# Mutating a nanobody against peroxiredoxin

The target, peroxiredoxin: MAKVAIVCNGAEPSNVFPPLILGASAIACGDEVILFYTPGGAPALVKGKLEEMRGKKGLPDPVELYEGIVKLGGRIYVCELALEAKELRKEDFREGVEIIGATTFMGKIKDVTVTFSF

The starting nanobody, numbered sequentially along its chain: QVQLVESGGGVVQPGRSLRLSCAASGFTGPILYIGWYRQAPGKQRELVARILIGRNATNYADSVKGRFTISRDNSKNTMYLQMNSLKPEDTAVYYCAAVGADPGDIVRFYWGQGTQVTVSS

Folding the sequences together gives this model.
Amino acid sequence: MAKVAIVCNGAEPSNVFPPLILGASAIACGDEVILFYTPGGAPALVKGKLEEMRGKKGLPDPVELYEGIVKLGGRIYVCELALEAKELRKEDFREGVEIIGATTFMGKIKDVTVTFSF
Amino acid sequence: QVQLVESGGGVVQPGRSLRLSCAASGFTGPILYIGWYRQAPGKQRELVARILIGRNATNYADSVKGRFTISRDNSKNTMYLQMNSLKPEDTAVYYCAAVGADPGDIVRFYWGQGTQVTVSS
């Protein structure tokens, strides 16, 4: 069983889909999954934003992937700097988001064996 | 349309057994992962037992090891959870879960509606 961490640094489809697709695939492999959204990626997790990306030809439903990752024990973090940097509050994010700092994140990934950044 | 239907829940006394069933239908691709999760009131949903089909591997939560057994019957497309030596702390709604692959190797997640298990005197 591997532990996978994915850093998500953008809110465009090209930044949003790979973390969700790879995260879901890692869950299917029985691996632990952590997604960490920097301030650049945090807008993608605002309520309604993933829904706007549904229906793109050749791409899966990002809402379904997100919800599956969370329900099967994947952890979704947003960097606390995003709150001030993007003028967001915790309640602006979809369910399943936890707010943490970068130092706390680094502490949680000490035993990670696979990392990606998008 | 994929469906997972749980059955076998109920109210039992401590020390007794129950067998949960999950009937699966409508899959058009391979099933990669099947399992049972449970959620007690006021707690987060937690893994109970799972089978990673491609790896021929089974995992159990520490709290149920030696008491619960997950199995599947491919001929009936059914998964089971045999729960022996039940304790009050096993009281929860039990959910069947499956992860399958669509064409293009994209993962899909499926859940049953849940079945209540209550262990009390």

All structures and binding effects described here were computed, not measured.

Step 1. The binder was modified through Leu52→Trp + Phe109→Thr, and its predicted affinity fell sharply. In the starting design, Phe109 of CDR3 lay against a largely nonpolar helical surface formed by target Ala24, Ile27, Leu65, Gly68 and Leu72, while Leu52 of CDR2 rested on target Gly30. The variant could not be placed reliably. Threonine probably covers too little of that surface, though the bulky tryptophan may also have interfered.

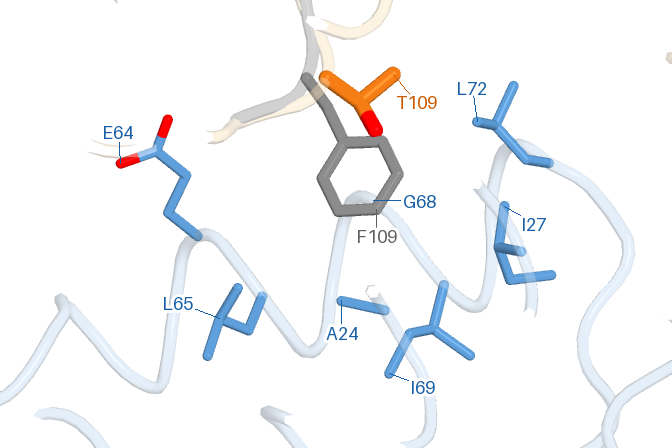
Phe109→Thr laid onto the earlier pose near target Ala24, Ile27, Leu65 and Leu72, with the old side chain gray, the new one orange and the target blue. Only one of the repeated predictions is pictured each time, with dashes for its possible hydrogen bonds; the text follows the consensus of the predictions, so the two can differ.

Step 2. The modelled interface after Leu32→Phe + Arg108→Asn was less stable than that of the starting design. In CDR1, Phe32 packed against target Ala28, which leucine had only grazed. However, Asn108 in CDR3 gave up the arginine's salt bridge to target Glu64, and binder Arg55 stopped packing on target Cys29. These losses plausibly outweighed the added nonpolar contact.

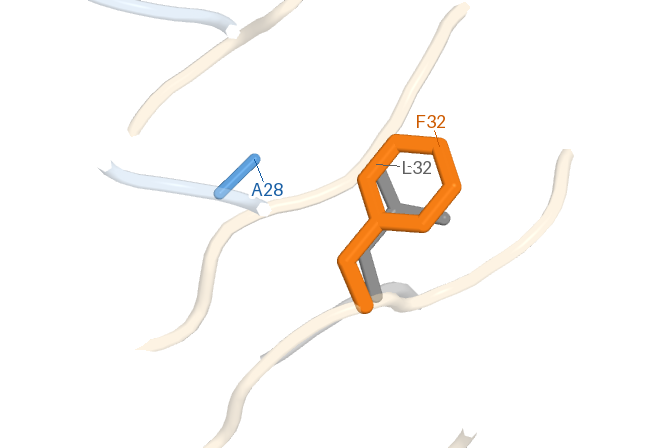
Leu32→Phe beside target Ala28.

Step 3. The Arg55→Thr + Phe109→Val variant was predicted to bind far less tightly than the starting design. Arg55 in CDR2 had leaned on target Cys29 and hydrogen-bonded to its backbone. No dependable binding arrangement emerged for the variant. Threonine may be too short to reach that backbone, and valine, although hydrophobic, offers much less surface than a phenyl ring.

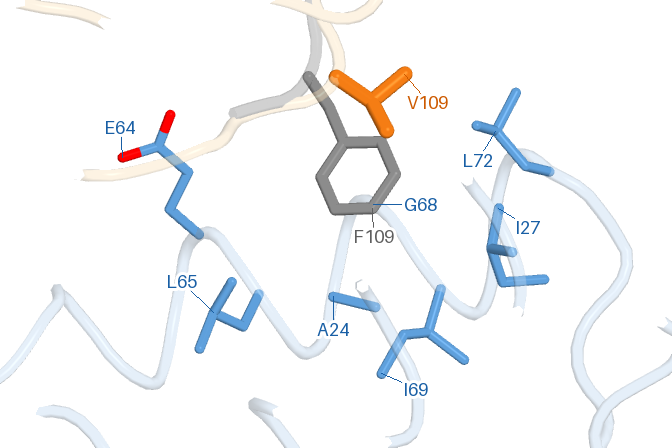
Phe109→Val laid onto the earlier pose, among target Ala24, Ile27, Leu65 and Leu72.

Step 4. With Val107→Phe + Phe109→Ser, computed affinity dropped steeply. Val107 in CDR3 had fitted against the small side chains of target Ala24, Ser25 and Ala28. The loop still carried an aromatic ring, now at 107, but the complex became uncertain. Apparently a ring there could not compensate for a small polar residue at 109, and it may have caused crowding of its own.

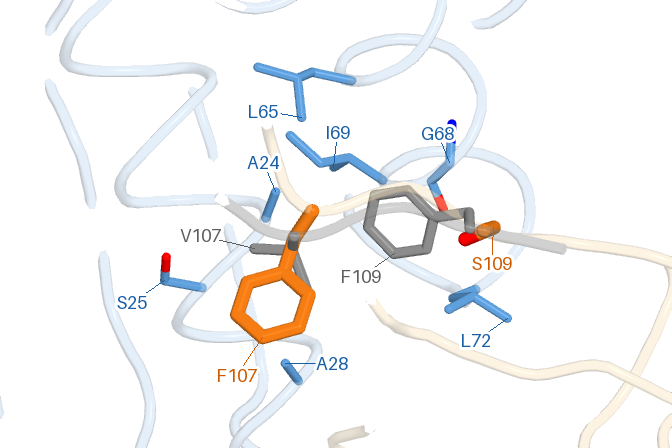
Val107→Phe + Phe109→Ser laid onto the earlier pose, with target Ala24, Ser25, Ala28, Leu65 and Leu72.

Step 5. After Arg55→Ser + Gly100→Ala, the interface was predicted to be less stable. Ser55 made no lasting contact, so both the packing and the backbone hydrogen bond to target Cys29 were gone. That is the simplest explanation, since binder position 100 had no steady hold on the target before or after, although replacing a glycine could also have strained CDR3.

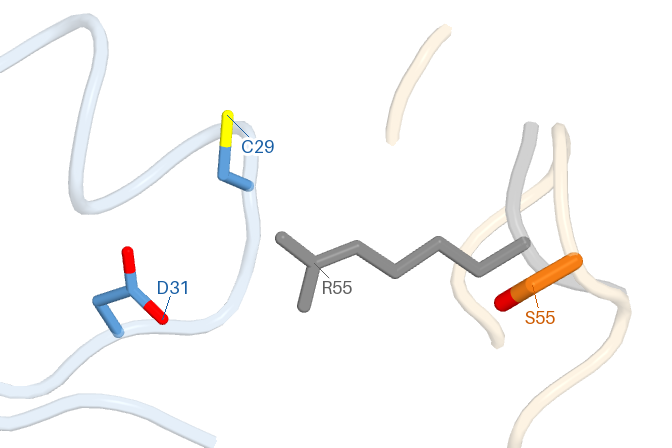
Arg55→Ser near target Cys29 and Asp31.

Step 6. The Tyr33→Trp + Phe109→Tyr variant was expected to bind much more weakly than the starting design. Tyr33 in CDR1 had only brushed target Ile27 and Ala28. Both mutations preserved aromatic character, yet no trustworthy pose resulted. The added hydroxyl at 109 may be costly to bury against nonpolar residues, or the larger indole at 33 may not fit.

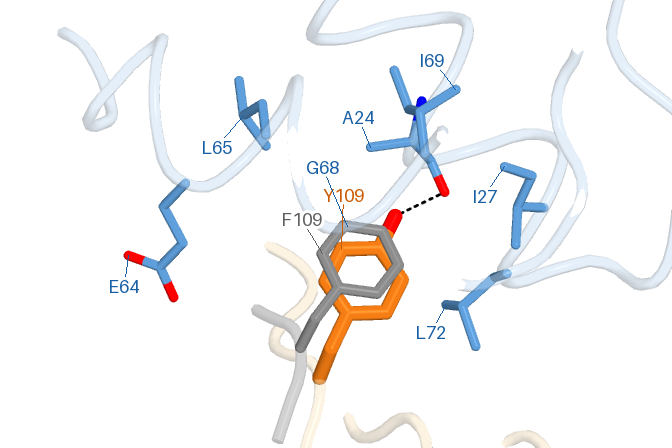
Phe109→Tyr among target Ala24, Ile27, Leu65, Gly68 and Leu72.

Step 7. The binder was altered by Tyr33→Lys + Val99→Ile, and its modelled affinity fell a long way. Val99 in CDR3 had sat against target Ala28, which binder Tyr33 also skimmed. The variant had no well-defined position on the target, even with binder Phe109 intact. An unpaired lysine charge, extra bulk at 99, or both could have disturbed the fit around that alanine.

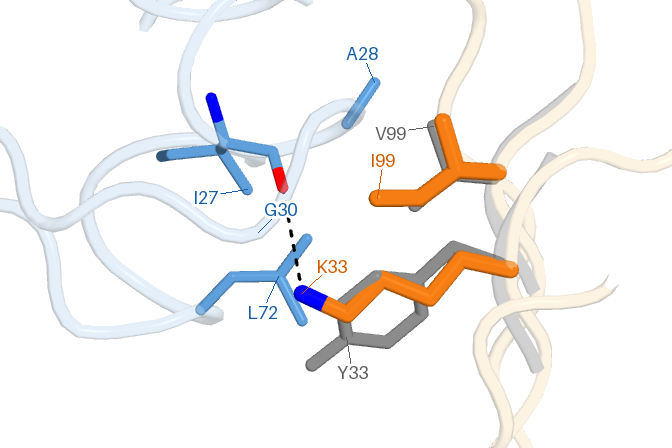
Tyr33→Lys + Val99→Ile with target Ile27, Ala28, Gly30 and Leu72.

Step 8. The computed interface after Val107→Ala + Phe109→Leu was far less stable. The original side chains had together covered target Ala24 and its helical surroundings, and the new contacts could not be assigned with confidence. Both replacements are nonpolar but smaller, which suggests that this surface requires the proper volume and shape as well as hydrophobicity.

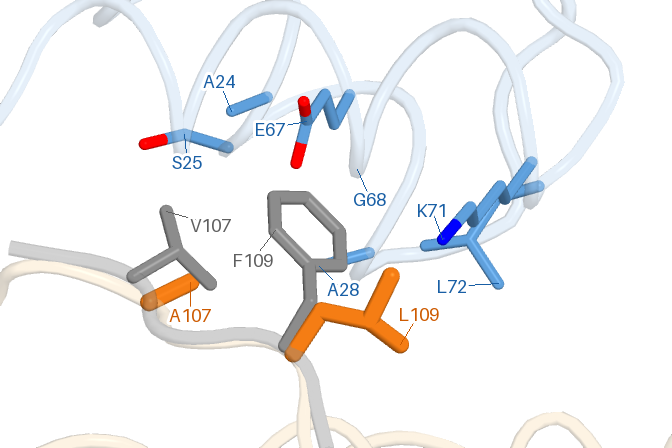
Val107→Ala + Phe109→Leu with target Ala24, Ser25, Ala28, Gly68 and Leu72.

Step 9. The Arg108→Asn + Phe109→Tyr variant bound far less tightly than the starting design in the prediction. It removed the charge paired with target Glu64 and put a hydroxyl on the neighbouring ring, leaving no credible complex. Asn108 had been compatible with a defined interface in step 2, so suspicion falls on the tyrosine or on the combination.

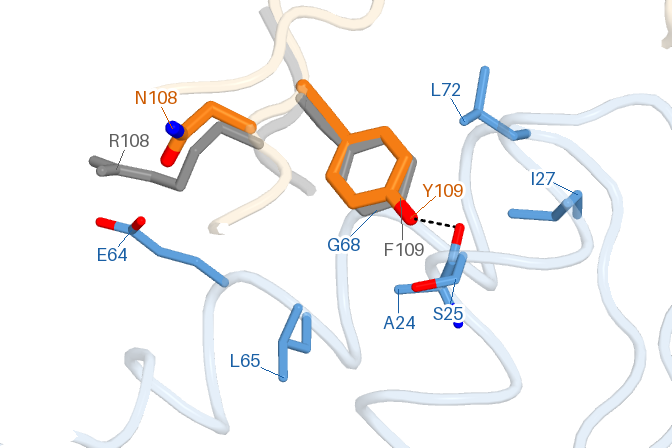
Arg108→Asn + Phe109→Tyr with target Ala24, Ile27, Glu64, Leu65 and Leu72.

Step 10. Through Val107→Ile + Phe109→Tyr, the binder lost much of its predicted affinity, and the starting design remained the best so far. No reliable pose showed whether isoleucine could take valine's place against target Ala24, Ser25 and Ala28. Tyr109 had now fared badly with three different partners, suggesting that its hydroxyl suits the site poorly, though it had not been tested alone.

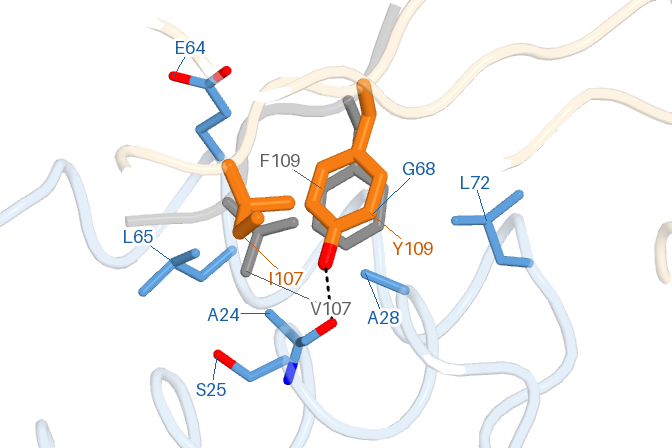
Val107→Ile + Phe109→Tyr with target Ala24, Ser25, Ala28, Leu65 and Leu72.

Step 11. The modelled interface after Tyr33→Gln + Ala101→Val was more stable, and both mutations were carried forward. Where tyrosine had made only a glancing contact, Gln33 hydrogen-bonded to the backbone of target Ile27 and Ala28. A slender, flexible amide is well suited to reaching carbonyls near the end of a helix. Binder position 101 had no steady contact in either form, so the glutamine is the likelier contributor, but an effect of Val101 on CDR3 cannot be excluded. Elsewhere, binder Leu32 settled onto target Ala28, while binder Arg50 and Arg55 lost their packing on target Gly30 and Cys29, respectively. Framework Arg45 also came close to target Lys71, a potentially repulsive pairing.

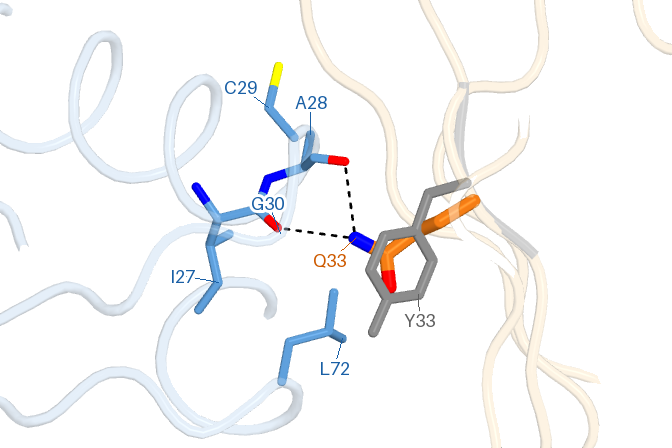
Tyr33→Gln beside target Ile27, Ala28, Cys29 and Gly30.

Step 12. The Val99→Pro + Gly104→Phe variant was predicted to bind more tightly than the best design so far, and it took that place. Pro99 rested on target Ala28 as valine had, and Phe104, like the glycine, made no persistent contact. The gains appeared elsewhere: binder Leu32 reached target Cys29, and binder Phe109 formed a backbone hydrogen bond to target Glu64. Both mutations restrict backbone freedom, so they may have held CDR3 in a better-fitting shape, though their contributions cannot be separated.

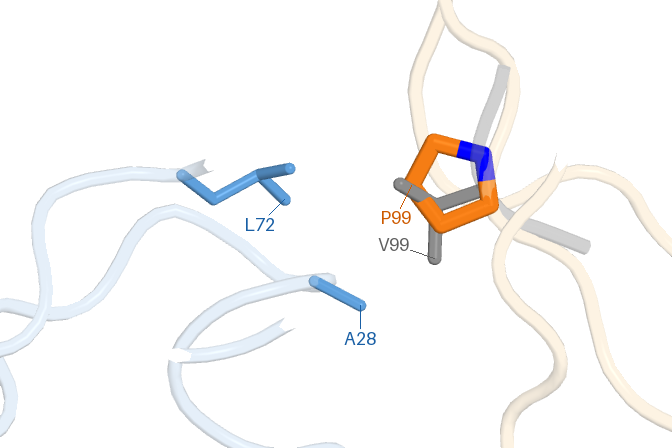
Val99→Pro with target Ala28 and Leu72.

Step 13. When the binder was modified through Gln33→Val + Arg50→Leu, its computed affinity fell far below that of the step 12 design. Gln33 had bonded to the backbone of target Ile27 and Ala28, and Arg50 in CDR2 to that of target Gly30. Neither aliphatic replacement can make a side-chain hydrogen bond, which may explain why the variant found no clear seat on the target.

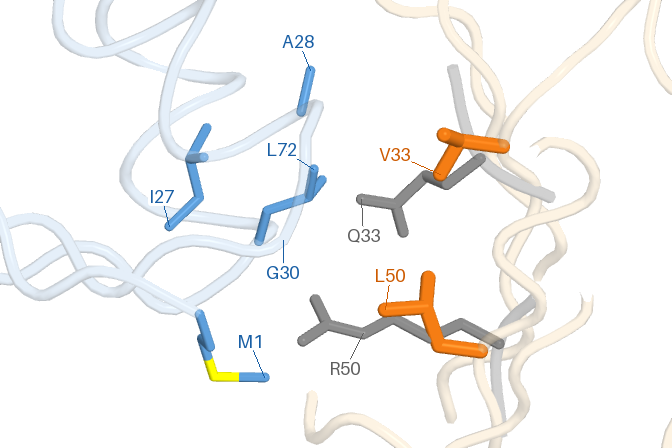
Gln33→Val + Arg50→Leu laid onto the earlier pose, with target Ile27, Ala28 and Gly30.

Step 14. After Arg50→Gly + Arg55→Leu, the interface was expected to be much less stable. In the best design so far, these arginines hydrogen-bonded to the backbone of target Gly30 and Cys29, and Arg55 also formed a salt bridge with target Asp31. The variant's placement was unresolved. Removing both guanidinium groups presumably cost CDR2 its polar hold where the target helix runs into a loop.

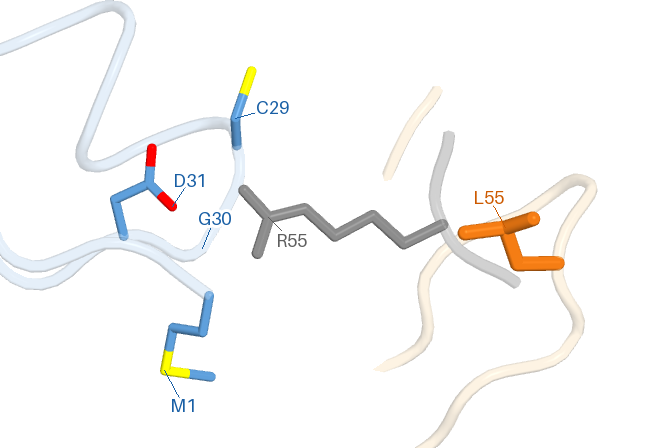
Arg55→Leu laid onto the earlier pose, near target Met1, Cys29, Gly30 and Asp31.

Step 15. The Arg50→His + Pro99→Gln variant was modelled as binding far more weakly than the best design so far, with no convincing geometry. Histidine may fall short of the target Gly30 backbone that arginine reached. Glutamine at 99 would both release the proline's constraint and bring a polar group to the methyl of target Ala28. Either could account for the loss.

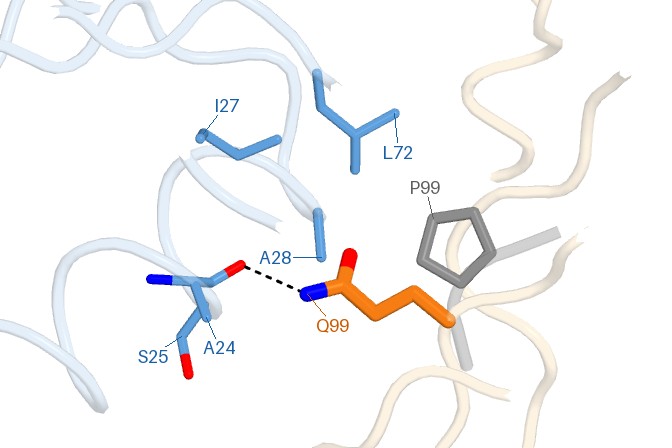
Pro99→Gln with target Ala24, Ser25, Ile27, Ala28 and Leu72.

Step 16. With Leu52→Ile + Pro99→Val, predicted affinity fell. Ile52 still touched target Gly30, the restored Val99 still met target Ala28, and binder Arg55 gained packing on target Met1. However, binder Leu32 lost the contact with target Cys29 that had appeared in step 12. This fits an indirect role for the proline, although the changed branching at 52 could also matter.

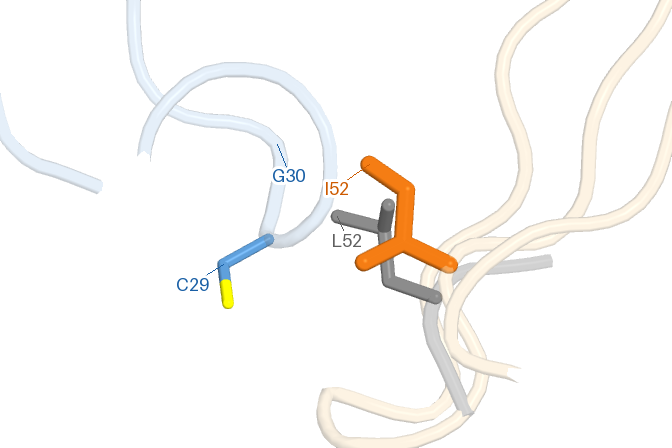
Leu52→Ile beside target Cys29 and Gly30.

Step 17. The computed interface after Leu52→Lys + Arg108→Tyr was far less stable. Arg108 had both lain against target Glu64 and paired with its charge, and Leu52 had covered target Gly30. The new complex was too uncertain to read. Tyrosine cannot replace a salt bridge, and lysine may have been poorly accommodated where a nonpolar side chain had served.

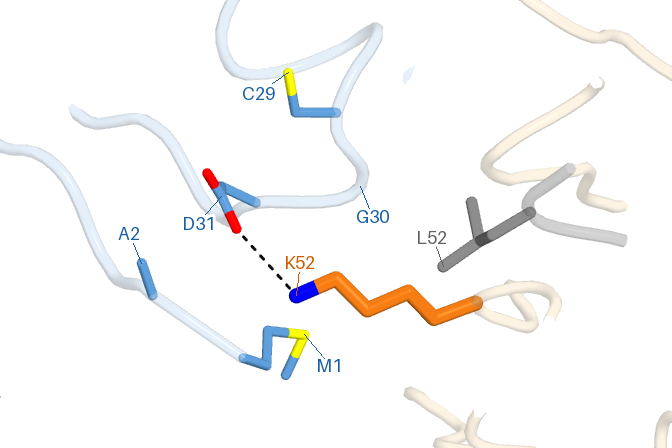
Leu52→Lys near target Met1, Cys29, Gly30 and Asp31.

Step 18. The Gln33→Tyr + Arg55→Met variant was predicted to bind much less tightly than the best design so far. It gave up the amide that bonded to target Ile27 and Ala28, along with the guanidinium that engaged target Cys29 and Asp31, and no secure pose remained. Tyr33 had allowed a defined interface even without Arg55 in step 5, so the lost contacts alone do not fully explain this result.

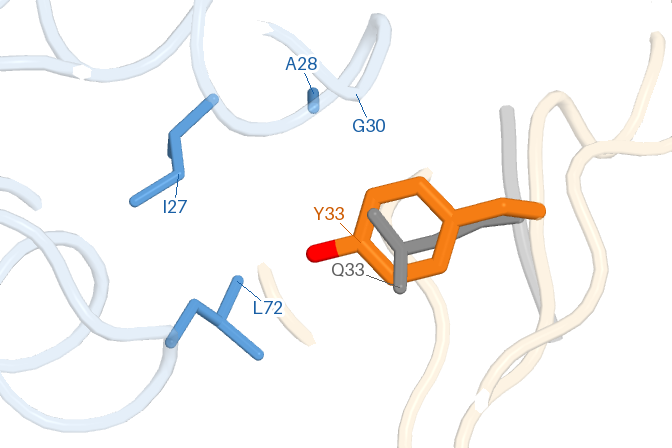
Gln33→Tyr with target Ile27, Ala28, Gly30 and Leu72.

Step 19. The binder was changed through Leu32→Ile + Phe109→Lys, and its modelled affinity dropped sharply. Leu32 had packed against target Ala28 and Cys29, while Phe109 spanned the helical surface that includes target Ile27, Leu65 and Leu72. The variant could not be positioned with confidence. Putting a charge on that nonpolar patch is the more obvious liability, though the isoleucine may have contributed.

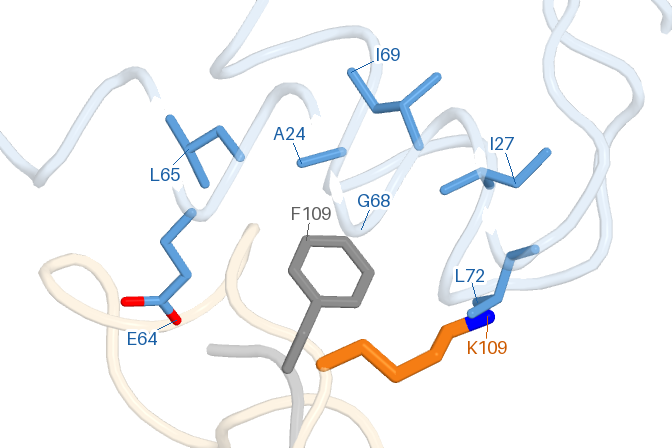
Phe109→Lys laid onto the earlier pose, among target Ala24, Ile27, Glu64, Leu65 and Leu72.

The best design overall came from step 12 and carried Tyr33→Gln + Val99→Pro + Ala101→Val + Gly104→Phe. It was predicted to bind far better than the starting nanobody, with a confidently modelled interface.

Its sequence: QVQLVESGGGVVQPGRSLRLSCAASGFTGPILQIGWYRQAPGKQRELVARILIGRNATNYADSVKGRFTISRDNSKNTMYLQMNSLKPEDTAVYYCAAPGVDPFDIVRFYWGQGTQVTVSS

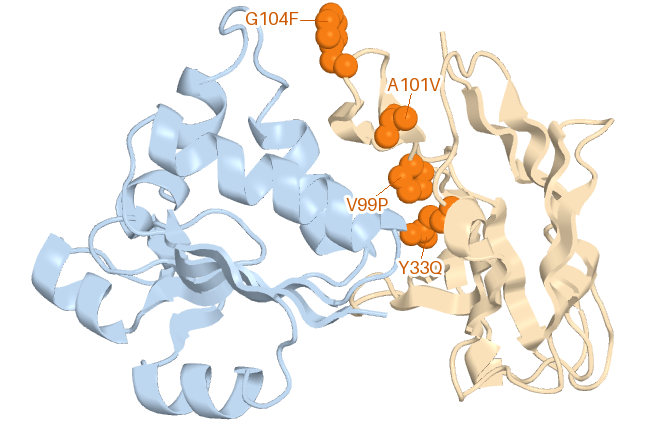
The final complex, with the target pale blue, the binder pale orange and the side chains that differ from the start as orange spheres.

Against this target, the predictions favor a binder that covers the helical surface with closely fitting nonpolar side chains: phenylalanine at 109, and valine at 107 against target Ala24, Ser25 and Ala28. Framework Tyr37 and Trp111 on target Leu72, and binder Ile106 on target Pro60, extended this patch but were never varied. Where the helix ends, at target residues 27 to 31, they favor hydrogen-bond donors that reach the backbone, namely binder Gln33, Arg50 and Arg55, with leucines packing at 32 and 52. Binder Arg55 and Arg108 also supply positive charges for target Asp31 and Glu64. Proline at 99 is favored together with Val101 and Phe104, perhaps because they shape CDR3.

The predictions argue against shrinking binder Phe109 or making it polar, trading the hydrogen-bond donors for short or nonpolar residues, and removing the charges that face the target's acidic side chains. Since every step changed two residues, each preference is an inference from paired mutations.